# Designing a minibinder for an SMI1/KNR4 family protein

The target is an SMI1/KNR4 family protein from an unclassified Gilliamella.

Target sequence: MIDMNNFYQSEKQLTEKDLQTCEQTLGITLPDSLKALYLRCNGGLVYKDCFTLPNLVDKLKIALFMPIKYNLASDHDPDFLIEGTVQQLWQQHKLEKTLLPFALDYSDSFICINLDNGAIYRYRLWDWDDSLTHEQNFTENSDYLSASLDDFLNALTEDK

Starting binder sequence: FNLSEKDIKLLEQFVPALENLEEYARPGIRDKLLNYYTRRHAAELSPDAIEVMEELIEKYMGQ

Predicted starting complex, target first:
């Protein structure tokens, strides 16, 4: 069971219609797990913000779950919205169509859900190498984190 | 300063965000996240609490 008290400063609550509008705008179907989370909590900050990677040595620290539609920090700036981030990265050809970013870590990576199977990845855009093909960059810069969004959220801990 | 309970709660949430920015953030996203957190908090803070928030930024971000 996901601890919704872990989230704070979430944006205005979404409706099912808001999610349908997001899907139409992006031309995708959002995973049911992501929709379930975002209907309860539209983005925000988290108290338990640390994820230990599967190698049990490295960790990442979540900076923000990006909201959909509403952004109190900026009424008209699509930066930090899921849909704005996705559209920008697609226009730049720097995001594989199967990955949907929904969170940021402090290392300037995206936390993404795979639209086909629901697995969670860390995508290190800052490590983009123009000498490699797009396919090579997608493969090299994606780190597997969890089999599902629920597993990812349940693995979050306080930092040390 | 004359801070409400809401102001105090929001400022208490802001301190860990500043600490995380100082300790963990890569330069490329540090200013962008600081601006986001600052504007998000300022949208709900009283004027007195905004002054406290600005002092906290100077303390934690070296400004």

All structures and outcomes here are computed predictions, and none has been checked by experiment.

## Design 1: leucine 21 to valine, tyrosine 37 to aspartate

In the starting binder, our parent, Leu21 on the first helix rests against the target's Tyr106. Tyr37, on the second helix, touches the target's Leu45 and hydrogen bonds to Tyr106 and the backbone of Ala63.

With valine and aspartate in their places, the modelled interface deteriorates sharply. Val21 only grazes Tyr106, Asp37 keeps just a trace of contact with Leu45, and the binder's His41 loses its hydrogen bond to the target's Gln9. Both replacements are probably too short, though we cannot divide the blame.

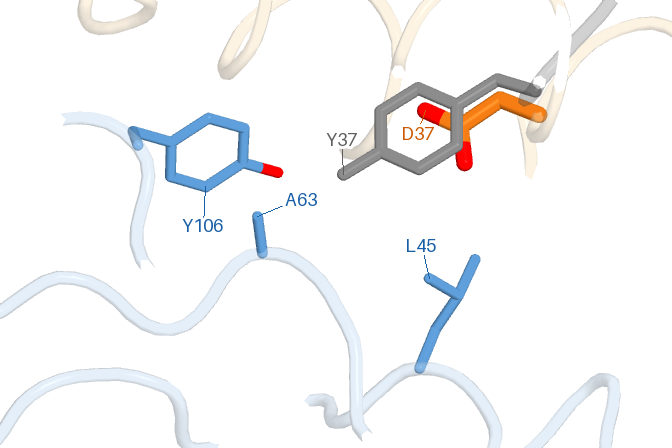
Tyrosine 37 to aspartate, with the old side chain in gray, the new one in orange and the target's Leu45, Ala63 and Tyr106 in blue. Here and below, any dashes link polar atoms that lie close in one sampled model; a bond that most other predictions lack is treated as absent in the text.

## Design 2: alanine 43 to asparagine

Ala43, on the binder's second helix, lies against the target's Leu72. The asparagine variant is expected to be a weaker binder. Asn43 hardly meets Leu72, and the binder's neighboring Glu44 also slips off it. A polar amide is likely a poorer partner for leucine than a compact methyl group.

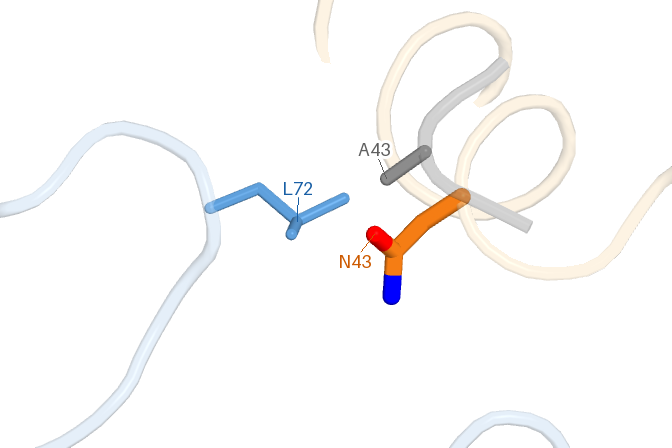
Alanine 43 to asparagine, beside the target's Leu72.

## Design 3: alanine 25 to tyrosine, leucine 33 to valine

Ala25, in the loop between the binder's helices, brushes the target's Tyr106. Leu33, on the second helix, nestles among the target's Ala63, Phe80 and Tyr106.

The pair is computed to be highly unfavorable. The binder cannot be placed reliably, so there are no new contacts to interpret. Tyrosine might crowd the loop, or valine might underfill the hydrophobic patch.

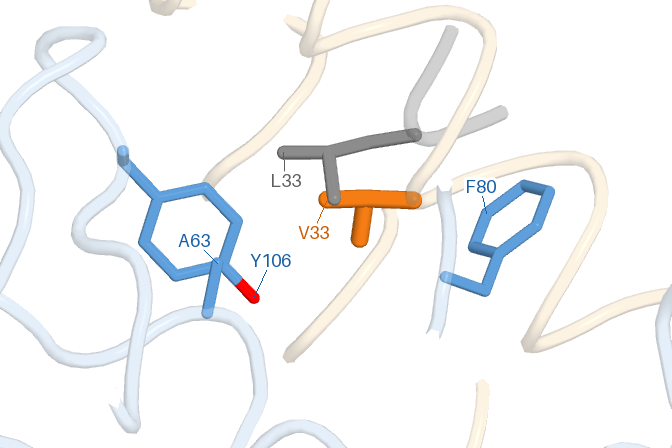
Leucine 33 to valine, with the target's Ala63, Phe80 and Tyr106.

## Design 4: arginine 39 to threonine

From the second helix, Arg39 reaches along the target's Ala73 and Ser74 and hydrogen bonds to the Ala73 backbone. The modelled interface deteriorates with threonine here. Thr39 still touches Ala73, but the hydrogen bond and the Ser74 contact disappear, suggesting that this target loop is best served by a long hydrogen bond donor.

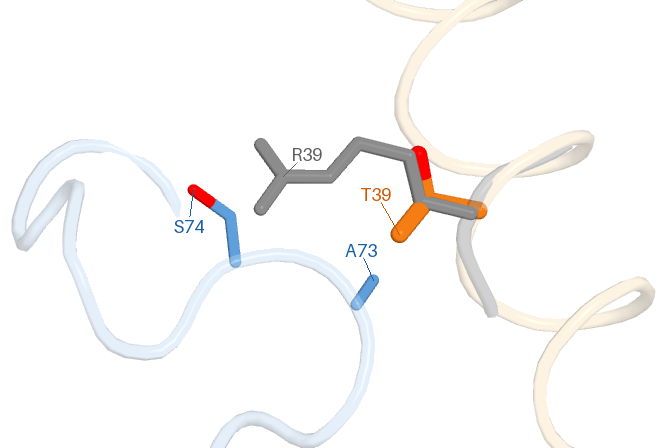
Arginine 39 to threonine, near the target's Ala73 and Ser74.

## Design 5: asparagine 20 to lysine, alanine 43 to valine

Asn20, on the first helix, hydrogen bonds to the target's Asp49 and Lys61 and touches Tyr106. Ala43 sits against the target's Leu72.

Together, these mutations are expected to give a weaker binder. Lys20 forms a salt bridge with Asp49 and stays against Tyr106, but the bond to Lys61 is gone, and Val43 has no lasting contact with the target. Either mutation could be responsible; a new salt bridge does not guarantee a net gain.

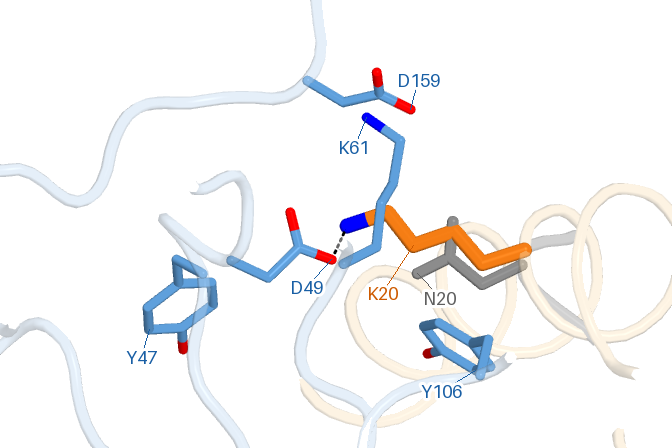
Asparagine 20 to lysine, with target residues including Asp49, Lys61 and Tyr106.

## Design 6: leucine 33 to arginine

This mutation puts a charge where the binder's Leu33 meets the target's Ala63, Phe80 and Tyr106. It is computed to be strongly unfavorable.

Arg33 leaves that patch for the target's Leu104 and a salt bridge with Asp108. The binder's Gln13, Tyr24 and Arg26 also lose hydrogen bonds, to the target's Gln9, Asp159 and Tyr106 respectively. The charge probably seeks a polar partner, vacating the hydrophobic site and disturbing the wider fit.

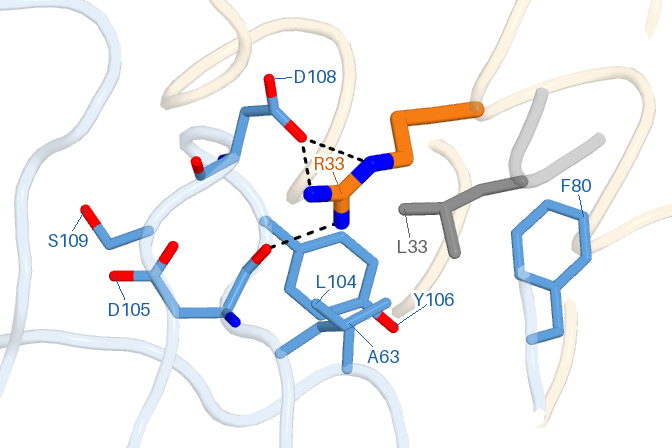
Leucine 33 to arginine, among target residues including Ala63, Phe80, Leu104, Tyr106 and Asp108.

## Design 7: leucine 10 to phenylalanine

Leu10, on the first helix, makes only glancing contact with the target's Gln9. With phenylalanine, a much weaker binder is expected. Phe10 remains just as peripheral. Elsewhere, the binder's Tyr36 gains a hydrogen bond to the target's Glu11, while its Glu44 leaves the target's Leu72. These small shifts do not explain so large an effect.

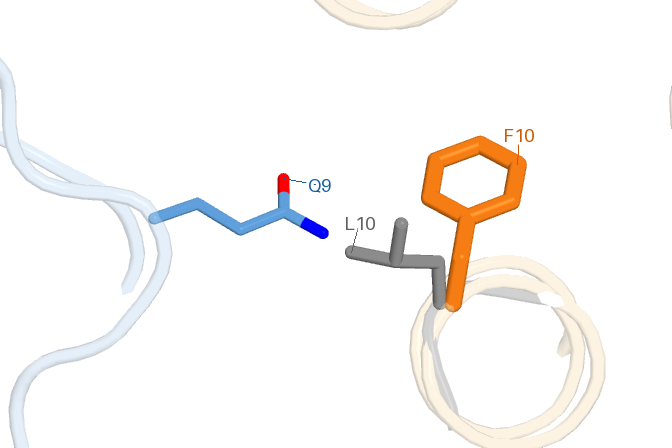
Leucine 10 to phenylalanine, next to the target's Gln9.

## Design 8: tyrosine 24 to lysine

At the end of the first helix, Tyr24 lies against the target's Lys61 and Tyr106 and hydrogen bonds to Asp159. Substituting lysine makes the modelled interface deteriorate severely. Lys24 retains only the contact with Lys61, bringing like charges together. Tyrosine presumably suits this mixed surface because it offers both a flat ring for packing and a hydroxyl for the aspartate.

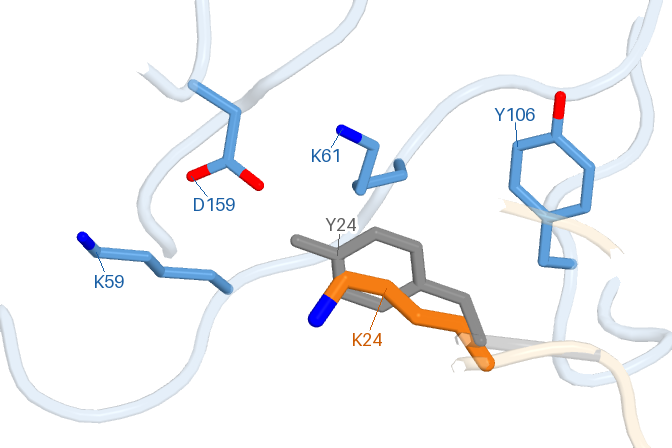
Tyrosine 24 to lysine, with the target's Lys59, Lys61, Tyr106 and Asp159.

## Design 9: leucine 21 to histidine

Here the binder's Leu21, which leans on the target's Tyr106, is changed on its own. Histidine is computed to be very unfavorable. His21 scarcely reaches Tyr106, and the other contacts hold. This points to position 21 itself, where leucine's shape and nonpolar surface seem to fit better than a polar ring.

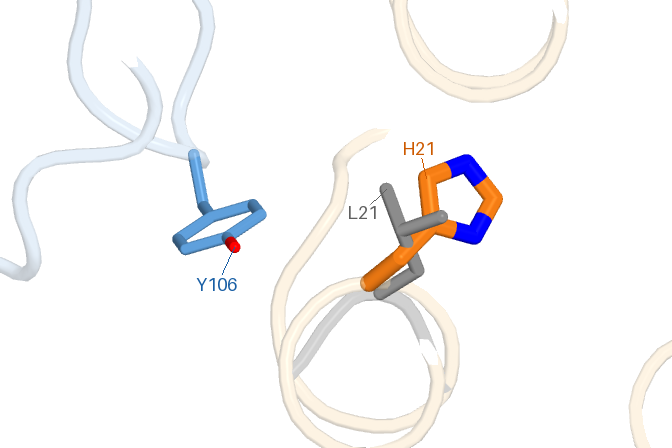
Leucine 21 to histidine, beside the target's Tyr106.

## Design 10: tyrosine 36 to tryptophan

Tyr36, on the second helix, covers the target's Leu64, Ala73 and Phe80. The larger aromatic is expected to make a weaker binder. Yet Trp36 keeps all those partners and adds a hydrogen bond to the target's Asn71. The contacts leave the decline unexplained, although the bulkier ring may fit less comfortably.

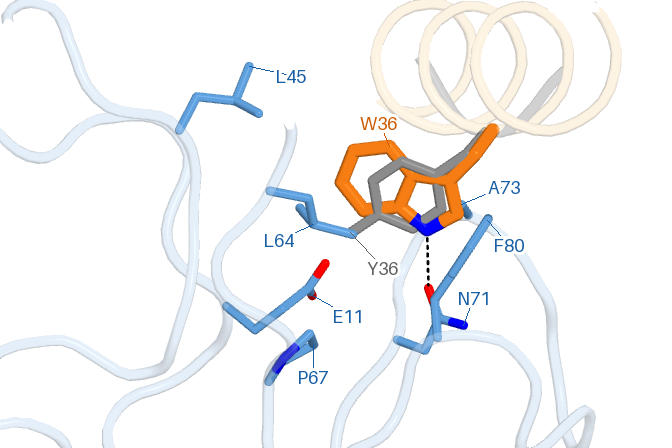
Tyrosine 36 to tryptophan, among target residues including Leu64, Asn71, Ala73 and Phe80.

## Design 11: arginine 26 to leucine

The binder's loop residue Arg26 makes a backbone-to-backbone hydrogen bond with the target's Tyr106, while lying along Ser107 and Trp126. The modelled interface deteriorates when it becomes leucine. The backbone bond and the Ser107 contact survive, but Trp126 is no longer reached. Arginine's length, and the attraction of its positive charge to an aromatic ring, may be what matters.

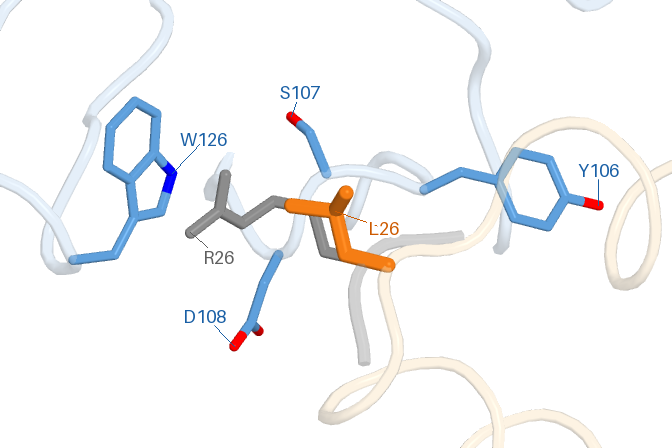
Arginine 26 to leucine, with the target's Tyr106, Ser107, Asp108 and Trp126.

## Design 12: alanine 25 to methionine, glycine 28 to arginine

Ala25 in the loop skims the target's Tyr106, and Gly28, early in the second helix, skims Asp108. Enlarging both is computed to be highly unfavorable.

Met25 spreads over the target's Tyr106, Ser107 and Asp108 and forms a backbone hydrogen bond with Tyr106, while Arg28 finds no stable partner. However, the binder's Gln13, Asn20 and Tyr24 lose hydrogen bonds to the target's Gln9, Asp49 and Asp159. Extra bulk near the turn may displace the first helix, though neither mutation is tested alone.

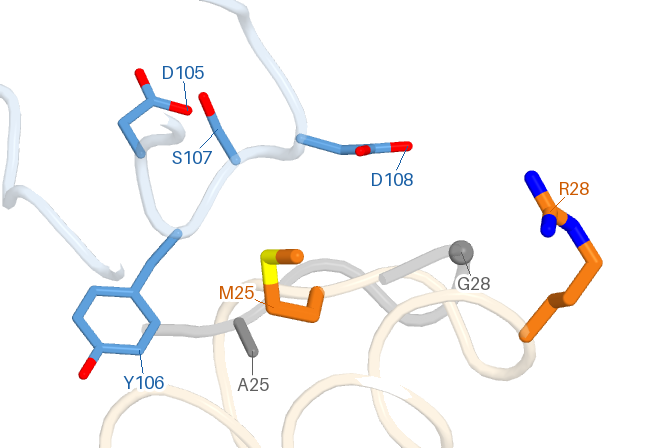
Alanine 25 to methionine and glycine 28 to arginine, near the target's Asp105, Tyr106, Ser107 and Asp108.

## Design 13: arginine 40 to phenylalanine

Arg40, on the second helix, hydrogen bonds to the backbone of the target's Gln9 and Ser10, forms a salt bridge with Glu11 and touches Leu72. The phenylalanine variant is expected to be a far weaker binder.

Phe40 lies against Gln9, Glu11 and Ala73 but can make none of those polar interactions. The binder's His41 also loses its bond to Gln9. This acidic target loop appears to need a positively charged donor.

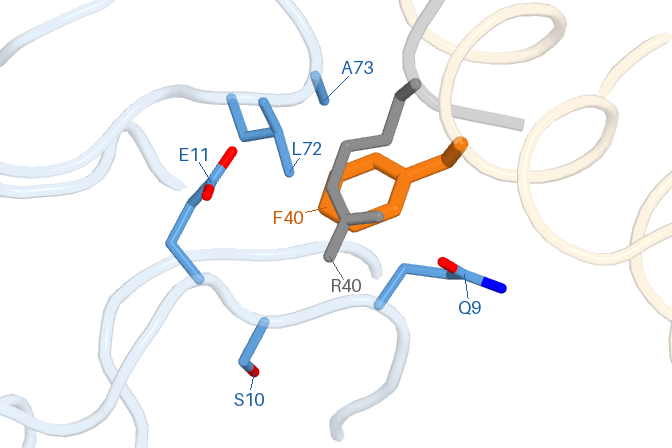
Arginine 40 to phenylalanine, with the target's Gln9, Ser10, Glu11, Leu72 and Ala73.

## Design 14: alanine 17 to leucine

Ala17, on the first helix, has only a faint contact with the target's Tyr106. With leucine, the modelled interface improves. Leu17 reaches the target's Leu45, and the binder's Tyr37 now packs against Tyr106. The larger nonpolar side chain probably fills space that alanine leaves open.

The gain comes despite the binder's Gln13 losing its bond to the target's Gln9 and Glu44 leaving the target's Leu72. This design becomes the parent.

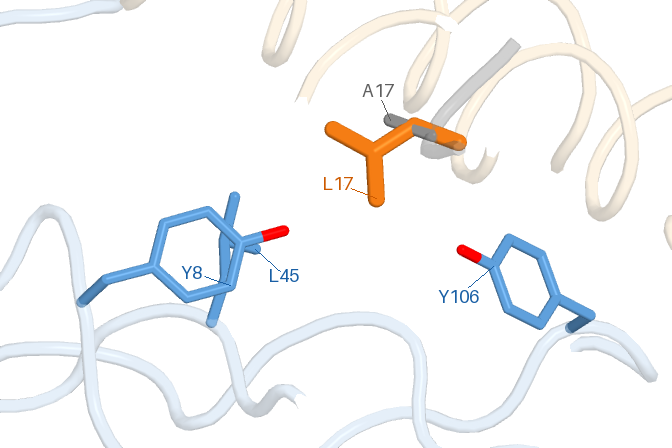
Alanine 17 to leucine, with the target's Tyr8, Leu45 and Tyr106.

## Design 15: leucine 21 to glycine

In the new parent, Leu21 still rests on the target's Tyr106. Removing its side chain is computed to be strongly unfavorable, and no dependable binding arrangement emerges. Glycine offers no side chain for packing and tends to destabilize helices, so both the contact and the first helix may suffer.

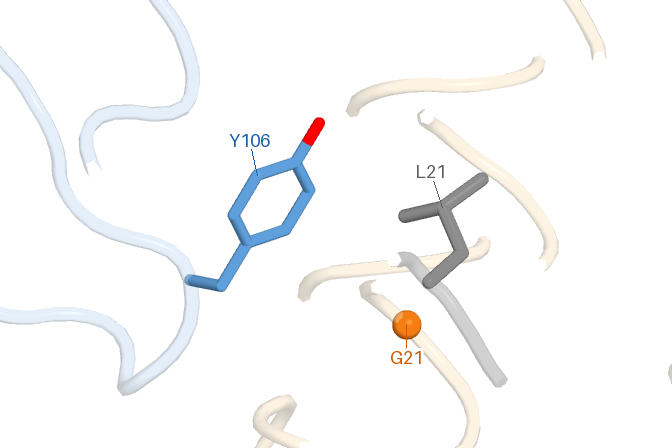
Leucine 21 to glycine, beside the target's Tyr106.

## Design 16: leucine 17 to asparagine, alanine 43 to glutamate

The parent's Leu17 sits against the target's Leu45, while its Ala43 now only brushes Leu72. After both mutations, the modelled interface deteriorates greatly.

Asn17 makes marginal contacts with the target's Tyr8, Leu45 and Tyr106, and Glu43 has no persistent partner. The result fits a preference for nonpolar side chains at both positions, but their separate contributions are unknown.

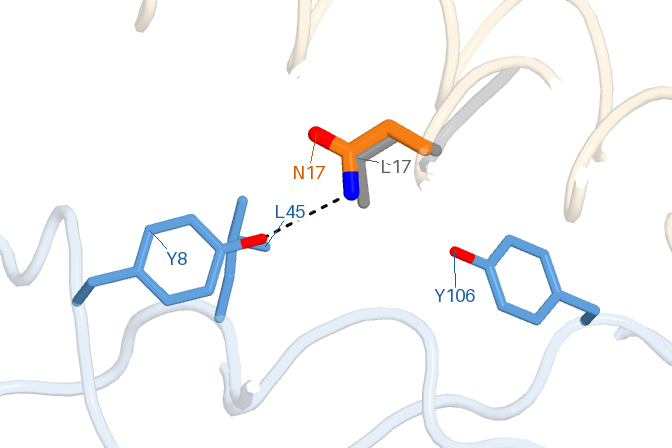
Leucine 17 to asparagine, with the target's Tyr8, Leu45 and Tyr106.

## Design 17: isoleucine 29 to histidine, tyrosine 37 to alanine

On the second helix, Ile29 touches the target's Asp108. Tyr37 lies against the target's Leu45 and Tyr106, hydrogen bonding to Tyr106 and the Ala63 backbone.

We expect a much weaker binder from this pair. His29 gains a hydrogen bond to Asp108, but Ala37 loses steady contact with the target. The binder's Gln13 and Tyr24 also give up bonds to the target's Tyr47 and Asp159. Losing Tyr37 is a plausible cause, as in design 1, although neither design isolates it.

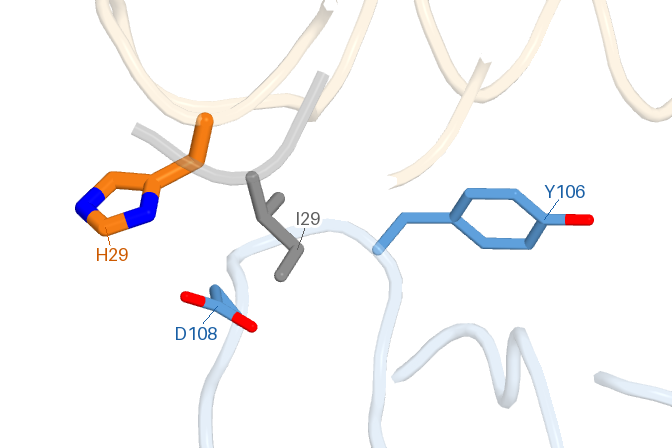
Isoleucine 29 to histidine, near the target's Tyr106 and Asp108.

## Design 18: asparagine 20 to tyrosine, leucine 21 to tyrosine

The parent's Asn20 and Leu21 both touch the target's Tyr106, and Asn20 hydrogen bonds to Asp49. Placing tyrosines at both positions is computed to be very unfavorable. The position of the binder becomes too uncertain to assign contacts. Adjacent large rings may crowd the area around Tyr106, but either could be the obstacle.

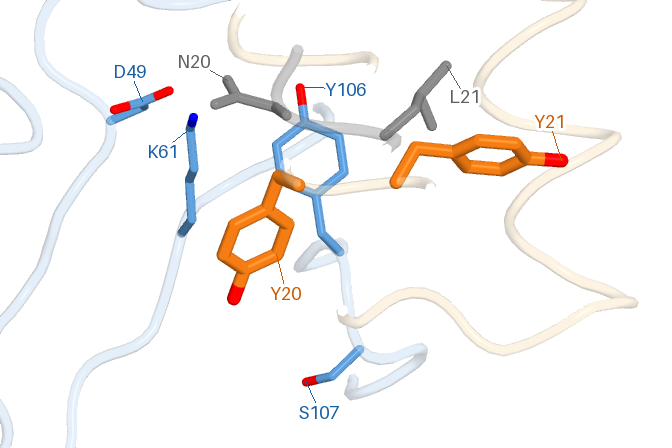
Asparagine 20 to tyrosine and leucine 21 to tyrosine, with the target's Asp49, Lys61, Tyr106 and Ser107.

## Design 19: glutamate 19 to lysine, glutamate 22 to valine

Glu19 and Glu22 lie on the first helix, and neither has a regular partner on the target. The double mutant is expected to be a stronger binder, and both mutations are carried forward.

Lys19 and Val22 make no steady target contacts either. The binder's Gln13 regains its bond to the target's Gln9, and Glu44 returns to the target's Leu72, while Tyr37 leaves the target's Leu45. These shifts offer no clear explanation. Making the binder less negative may suit this acidic target, but we cannot credit either mutation individually.

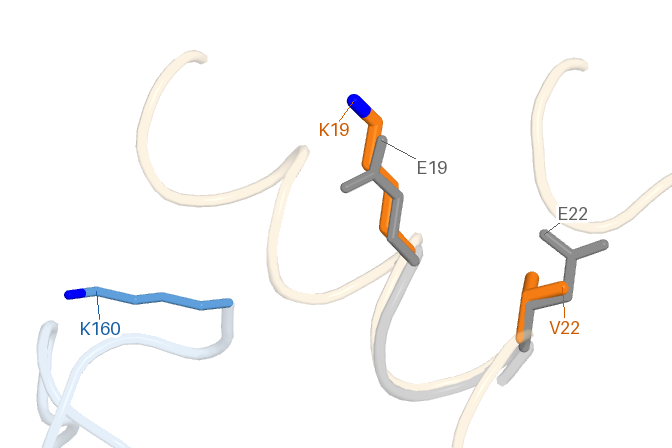
Glutamate 19 to lysine and glutamate 22 to valine, shown with the target's Lys160.

## The resulting binder

Design 19 is the best overall, combining alanine 17 to leucine, glutamate 19 to lysine and glutamate 22 to valine. Its interface is modelled with confidence, and it is expected to be a much stronger binder than the starting sequence.

Final binder sequence: FNLSEKDIKLLEQFVPLLKNLVEYARPGIRDKLLNYYTRRHAAELSPDAIEVMEELIEKYMGQ

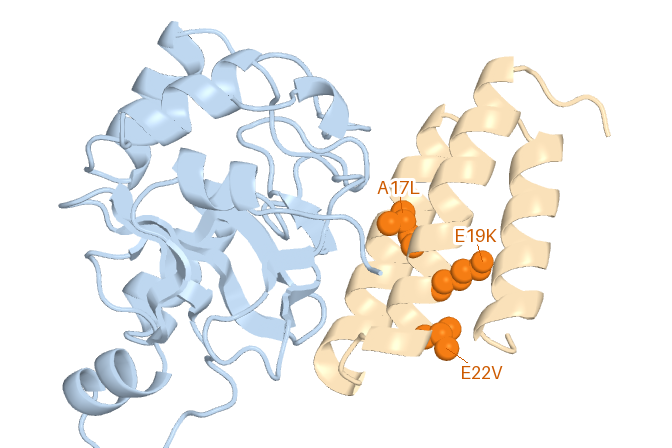
The whole final complex, with the target in pale blue, the binder in pale orange and the side chains that differ from the start as orange spheres.

## What this target wants from a binder

The predictions favor a closely fitted nonpolar center: binder leucines at 17 against the target's Leu45, at 21 against Tyr106, and at 33 against Ala63 and Tyr106. They favor tyrosine at binder position 24, spanning the target's Lys61, Tyr106 and Asp159, and at 36, over Leu64, Ala73 and Phe80. Tyrosine at 37, bonded to the target's Tyr106 and Ala63 backbone, also looks valuable, though it is only changed alongside other residues.

Around this center, the predictions favor long, positive side chains: the binder's Arg26 reaching the target's Trp126, Arg39 bonding to the Ala73 backbone, and Arg40 engaging Gln9, Ser10 and Glu11. Away from the contact surface, lysine 19 and valine 22 are favored as a pair. Alanine is preferred to asparagine at 43, and paired mutations tentatively support keeping asparagine at 20 and small residues at 25 and 28.

The predictions argue against shrinking the central leucines or making them polar, trading the arginines for shorter or nonpolar residues, and adding bulk at binder positions 10 and 36. Above all, they disfavor gaining a new hydrogen bond or salt bridge at the expense of the existing fit.